Side-chain replacements in a minibinder against LYR motif-containing protein 2

The target was LYR motif-containing protein 2 from Daphnia, possibly a single domain of it.

Target sequence: MSSRIPKKVLTLKQFMLRQEVLNLYREVLRTAQKLDGDQKSEIIKWARSDFETHRSQTNEETIRGLLINGRQMVKELQSTIKKTM

Starting binder sequence: NYRKELLVFRAKMNEKIYEIISRSKGERSRKLRKGLGEVGIKTLEEAAEEVSENKEEVSEALTRAKSILKAGEDPESFLEAYRLAIRLLES

Structure prediction before any mutation:
Amino acid sequence: MSSRIPKKVLTLKQFMLRQEVLNLYREVLRTAQKLDGDQKSEIIKWARSDFETHRSQTNEETIRGLLINGRQMVKELQSTIKKTM
Amino acid sequence: NYRKELLVFRAKMNEKIYEIISRSKGERSRKLRKGLGEVGIKTLEEAAEEVSENKEEVSEALTRAKSILKAGEDPESFLEAYRLAIRLLES
């Protein structure tokens, strides 16, 4: 156990990126509410798992790439859902 | 190729959502699958523009996936063609 190096404090940029990731996750959950029961449950389960898989990611470029992809997916899913309503 | 890798990753996300949606039967599920399939194919077509080696094979797989989707055929046949395109892009 290394105690010679202080625990890393998030930079303002890292903190703001975390907020963007959390907001995206919330948007996914909100979008999933528009799906029928079993589909909703499975999408939420998958989204939670995906979020946890990438939770430890600290590389800014990687996080921004994931955000770009995730935002596009939410936009397209929302549009597709509206077409079926 | 970073752009290709991002597009393939997005297509895999789309694949997973398509798979989950396809477990339900009914008209709304069919419409959702069709829309998701169209988005996924477009994403993979963009990724295919980033490669030269397997481009013809990827194009054939996507043409098959499009035909299956347009005909309203079964989700498993669509996924077979869709996944083949992904594998070719990753090779």
């Amino acid at each position: 156990m290394s105690s010679r190096i202080p625990k890393k404090v998030l930079t303002l940029k890292q903190f703001m990126l975390r907020q963007e990731v959390l907001n995206l996750y919330r948007e996914v959950l909100r979008t999933a509410q528009k799906l029928d029961g079993d589909q909703k449950s499975e999408i939420i389960k998958w989204a939670r798992s995906d979020f946890e898989t990438h939770r430890s990611q600290t590389n800014e470029e990687t996080i921004r790439g994931l955000l770009i992809n995730g935002r596009q997916m939410v936009k397209e899913l929302q549009s597709t859902i509206k077409k079926t309503m | 190729n970073y752009r290709k890798e991002l597009l393939v990753f997005r297509a895999k996300m789309n694949e997973k959502i398509y798979e989950i949606i396809s477990r339900s039967k009914g008209e709304r599920s069919r419409k959702l699958r069709k829309g998701l399939g169209e988005v996924g194919i477009k994403t993979l077509e963009e990724a295919a523009e980033e490669v030269s080696e397997n481009k013809e094979e990827v194009s054939e797989a996507l043409t098959r996936a499009k035909s299956i989707l347009k005909a309203g055929e079964d989700p498993e046949s669509f996924l077979e063609a869709y996944r083949l395109a992904i594998r070719l892009l990753e090779s």

All structures and binding outcomes below came from computation, and none was measured.

The first candidate, I21F, scored above the starting design. Binder I21, in the first helix, had rested against target L35 and Q39 and made a backbone hydrogen bond to Q39. Phenylalanine gave up that bond but kept both neighbors and also reached target I43 and L77. The larger ring probably filled this hydrophobic patch more completely. I21F became the running best.

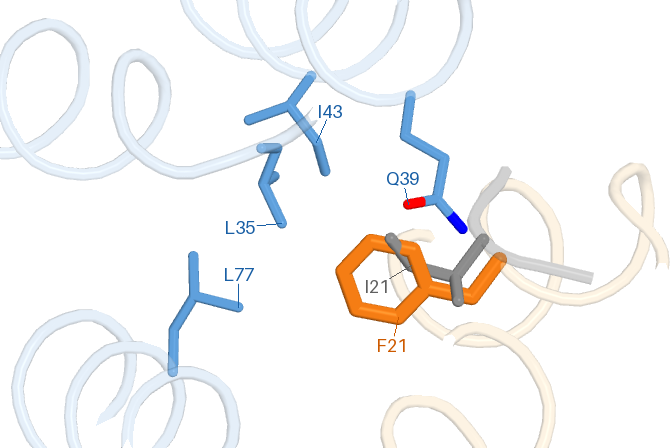
Close-up of I21F with target L35, Q39, I43 and L77, showing the old side chain in gray, the new one in orange and target residues in blue. In every panel, a dashed line is a polar contact in that particular model; some don't hold up in repeat predictions, and the text doesn't count them.

Y2F was predicted to bind more weakly than the running best. Near the start of the first helix, tyrosine had only grazed target E61 and G65, while phenylalanine settled against E61. These contacts did not account for the decline, and Y2 stayed.

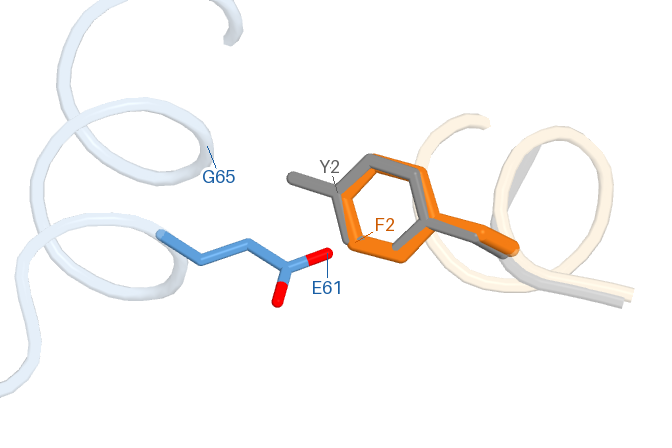
Close-up of Y2F with target E61 and G65.

R23E was expected to reduce affinity sharply. Binder R23, at the end of the first helix, had formed a salt bridge with target E42. Glutamate put a negative charge beside that acid, presumably turning attraction into repulsion. Arginine was retained.

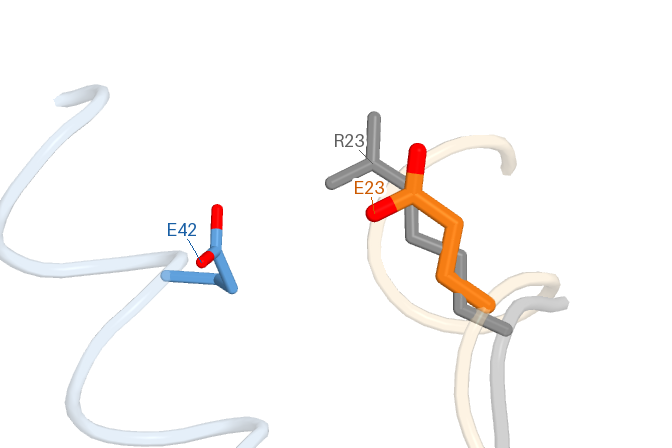
Close-up of R23E with target E42.

R10A scored far below the running best. From the first helix, arginine had hydrogen-bonded to target N69 and lain against N69 and Q72. Alanine has neither the reach nor the polar groups to do this, a plausible cause, although the candidate could not be placed reliably on the target. R10 was kept.

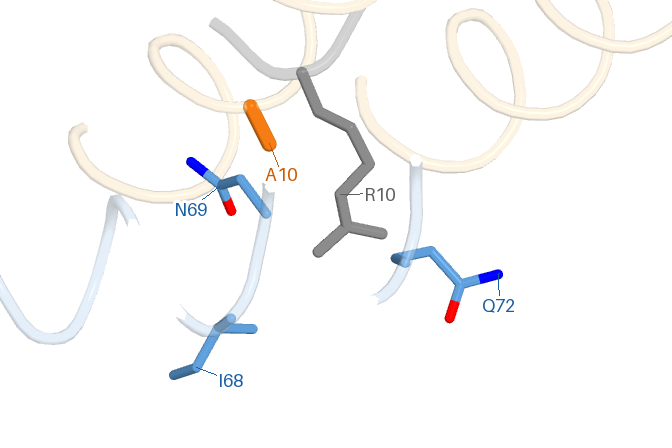
Close-up of R10A with target I68, N69 and Q72.

G35A, in the second helix, was predicted to impair binding severely. Both glycine and alanine only brushed target T80. Elsewhere, binder F9 picked up target H54, and binder L6 lost its packing against target N69. The added methyl group may have shifted how the helices sat, but the local contacts offered no explanation. Glycine stayed.

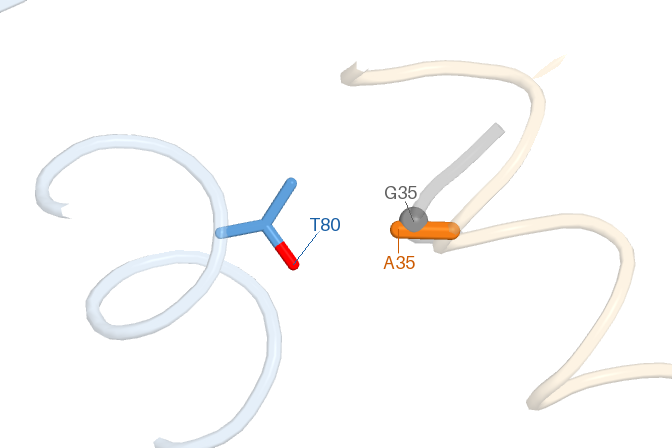
Close-up of G35A with target T80.

With R28I, predicted binding was much weaker. Binder R28, early in the second helix, had made a salt bridge with target D36, hydrogen-bonded to the target's K34 backbone and T84, and rested on T84. The isoleucine candidate had no dependable binding pose, leaving it unclear whether the departure of arginine or the arrival of a branched hydrophobic group was responsible. It was dropped.

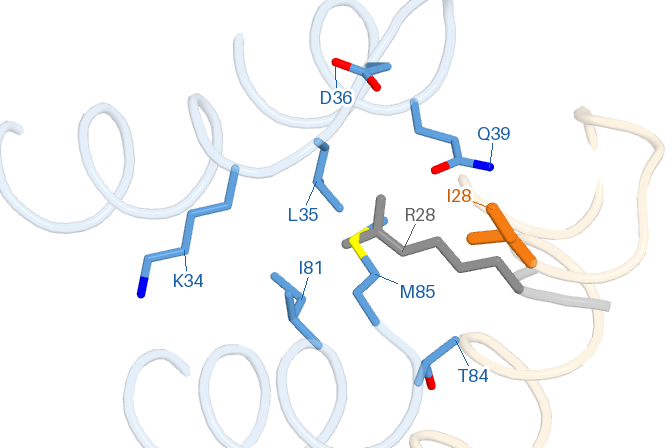
Close-up of R28I with target K34, L35, D36, Q39, I81, T84 and M85.

I20K fell far below the running best in score. In the first helix, isoleucine had nestled against target E42, I43 and W46. The lysine candidate's position on the target was uncertain. Despite the nearby acid, a charged group probably suited the nonpolar surface of I43 and W46 poorly, and I20 was kept.

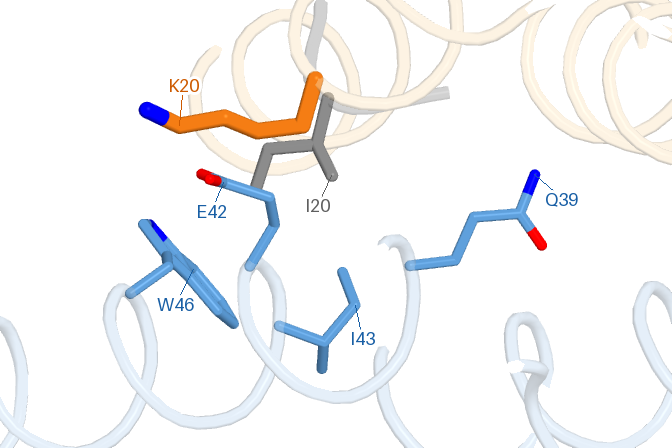
Close-up of I20K with target Q39, E42, I43 and W46.

I20H was also expected to reduce affinity greatly. It too yielded no trustworthy pose, so nothing could be said of histidine's contacts. Together, the two polar replacements suggested that this site needed hydrophobic packing of the kind isoleucine supplied. The running best was unchanged.

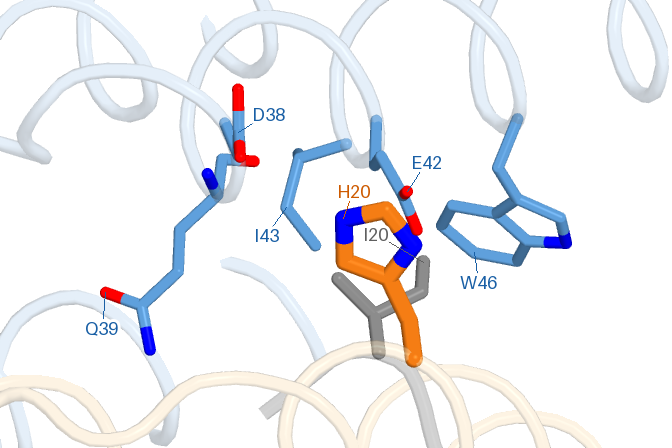
Close-up of I20H, overlaid on the earlier design's pose, with target D38, Q39, E42, I43 and W46.

L36M was predicted to improve binding. Leucine, in the second helix, had scarcely reached target T80, whereas methionine lay against both T80 and L77. Binder L32 also gained contact with target L35. The flexible nonpolar chain appeared to fit this surface more closely. The running best became I21F+L36M.

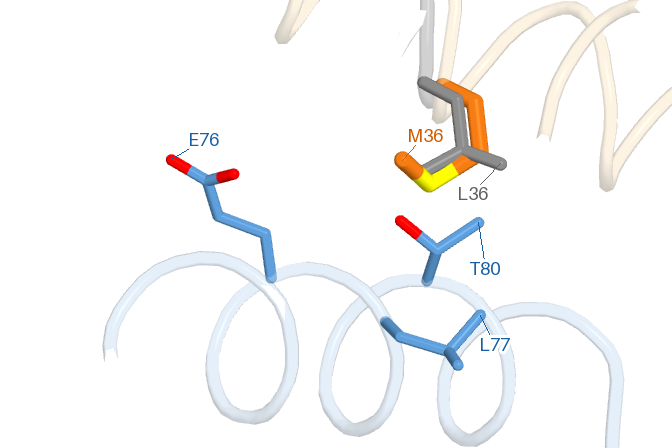
Close-up of L36M with target E76, L77 and T80.

F21L scored below the new running best. Leucine touched target Q39 and restored the backbone hydrogen bond to it, but lost the ring's contacts with target L35, I43 and L77. Binder L32 also parted from target L35. As with the original isoleucine, the hydrogen bond seemed a poor trade for broad hydrophobic coverage. F21 remained.

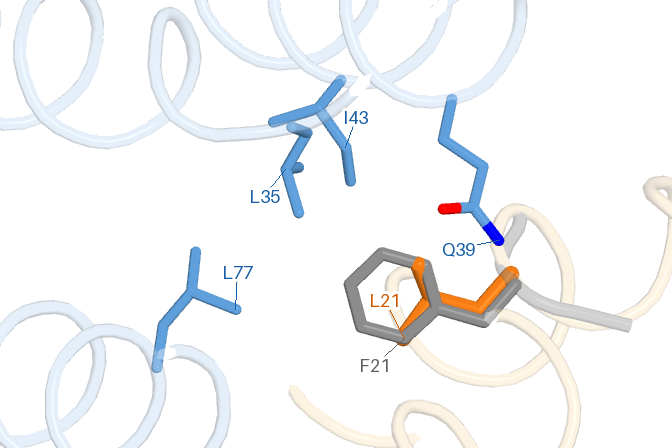
Close-up of F21L with target L35, Q39, I43 and L77.

M36R was predicted to bind far more weakly. Arginine kept target L77, left T80, and lay against E76 with a new salt bridge. Binder F9 and K31 gained contacts with target N69 and T84 respectively, but binder R10 lost its hydrogen bond and packing with N69, and binder R28 its packing on T84. The salt bridge apparently could not offset these rearrangements or the cost of a charge beside a hydrophobic patch. Methionine stayed.

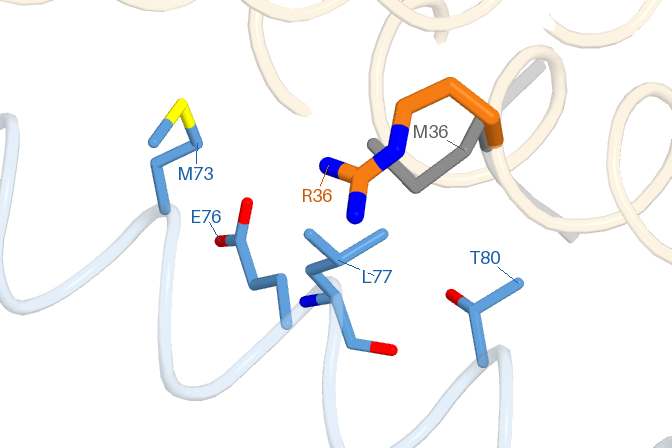
Close-up of M36R with target M73, E76, L77 and T80.

N14Y was expected to enhance affinity. In the running best, this first-helix asparagine made only glancing contact with target E76. Tyrosine lay against both M73 and E76. Its ring likely covered the nonpolar methionine while its hydroxyl tolerated the acidic neighbor. It was carried forward, giving I21F+L36M+N14Y.

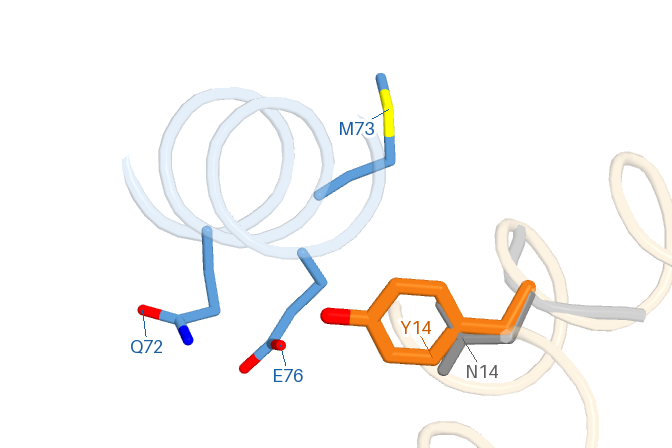
Close-up of N14Y with target Q72, M73 and E76.

F21H scored far below that running best. Of phenylalanine's partners, target L35, Q39, I43 and L77, histidine kept just a faint touch on L35. Binder M13, I20 and S24 lost contact with target N69, W46 and Q39 respectively, while binder F9 gained target H54. An aromatic ring alone was apparently insufficient, and the site seemed to favor one that was large and nonpolar. F21 was retained.

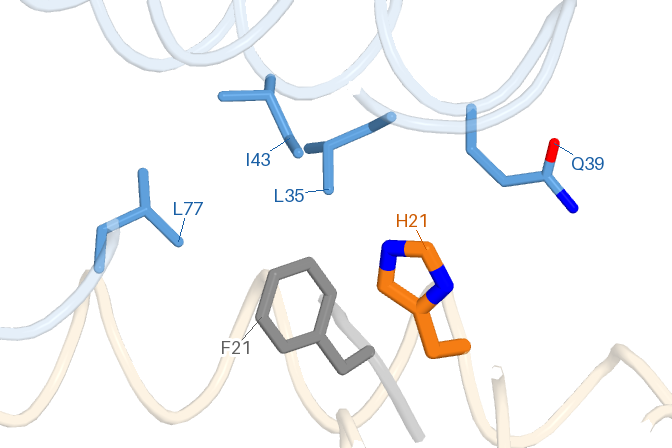
Close-up of F21H with target L35, Q39, I43 and L77.

R28S left predicted binding about the same. Serine gave up the salt bridge to target D36 and the hydrogen bonds to K34 and T84, and only skimmed T84, which binder K31 now leaned against. Arginine's polar network therefore looked dispensable, and the earlier R28I result more likely reflected something about isoleucine itself, though it was made in a different background. R28 stayed.

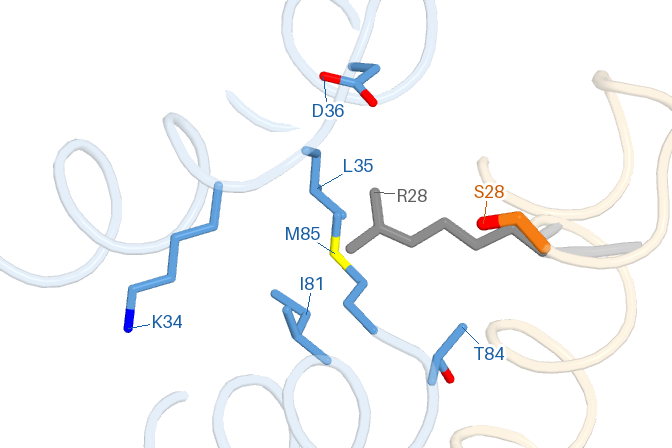
Close-up of R28S with target K34, L35, D36, I81, T84 and M85.

Y2L scored level with the running best. Tyrosine had been in marginal contact with target E61 and G65, and leucine was in marginal contact with E61 alone. Because leucine also lacks a hydroxyl, losing that group could not by itself explain the Y2F result. The replacement was not adopted.

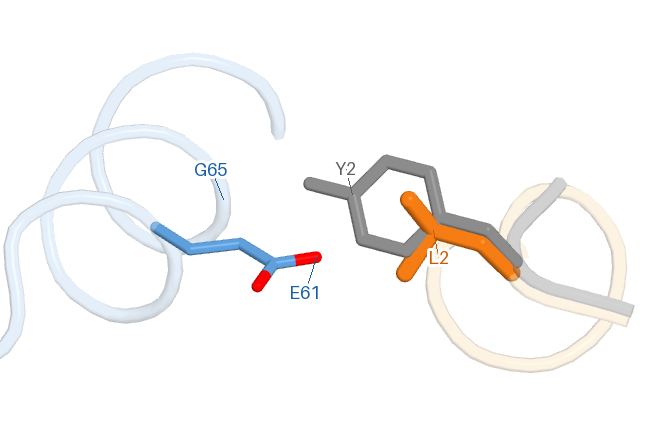
Close-up of Y2L with target E61 and G65.

I17L made no clear difference to expected affinity. This first-helix position met target I43, W46 and M73 with either side chain. Leucine added target L77, but binder I20 lost target W46 and binder S24 lost target Q39, so gains and losses may have cancelled. I17 was kept.

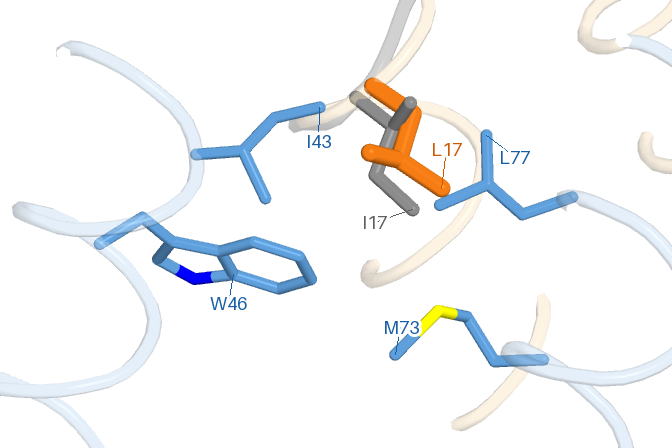
Close-up of I17L with target I43, W46, M73 and L77.

M36I was predicted to bind about as tightly as the running best. Like methionine, isoleucine rested on target L77 and T80. Reaching both with a nonpolar group, which neither leucine nor arginine had done, seemed to matter more than methionine's sulfur or flexibility. M36 remained.

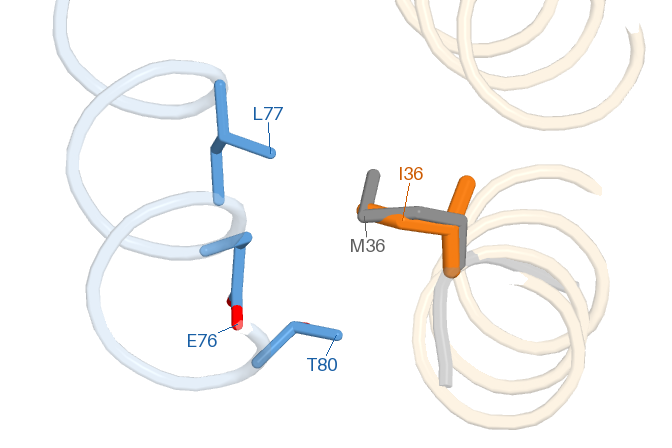
Close-up of M36I with target E76, L77 and T80.

The best design overall was I21F+L36M+N14Y, which scored far above the starting design and had a confidently predicted interface.

Final binder sequence: NYRKELLVFRAKMYEKIYEIFSRSKGERSRKLRKGMGEVGIKTLEEAAEEVSENKEEVSEALTRAKSILKAGEDPESFLEAYRLAIRLLES

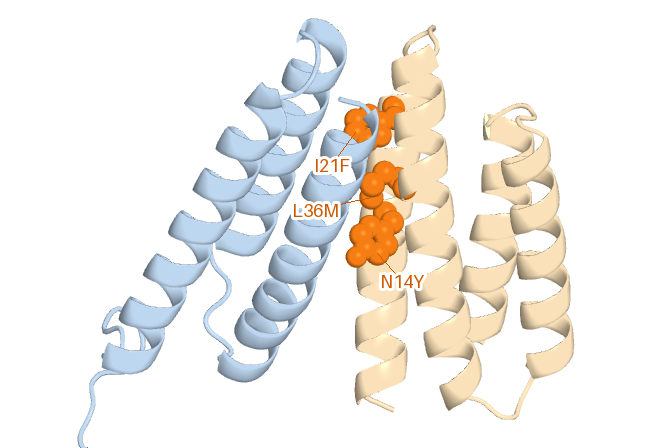
The whole final complex, with the target in pale blue, the binder in pale orange and the side chains that differ from the start as orange spheres.

The predictions favored broad hydrophobic coverage of target L35, I43, W46, M73, L77 and T80. On the binder, this meant a large nonpolar ring at position 21, isoleucine at 20, isoleucine or leucine at 17, tyrosine at 14, and methionine or isoleucine at 36. Binder L6, F9, M13, K16, L32 and V39 added further packing, but were never varied. Among the polar contacts, the predictions supported keeping binder R10 against target N69 and Q72, and binder R23 opposite target E42. Position 28 accepted arginine or serine, and position 2 tyrosine or leucine.

They disfavored polar or charged side chains at binder positions 20, 21 and 36, even where a salt bridge formed, along with smaller aliphatic residues at 21, an acid at 23 and alanine at 10. Alanine in place of binder G35, isoleucine at 28 and phenylalanine at 2 were also predicted to impair binding, for reasons the contacts left unresolved.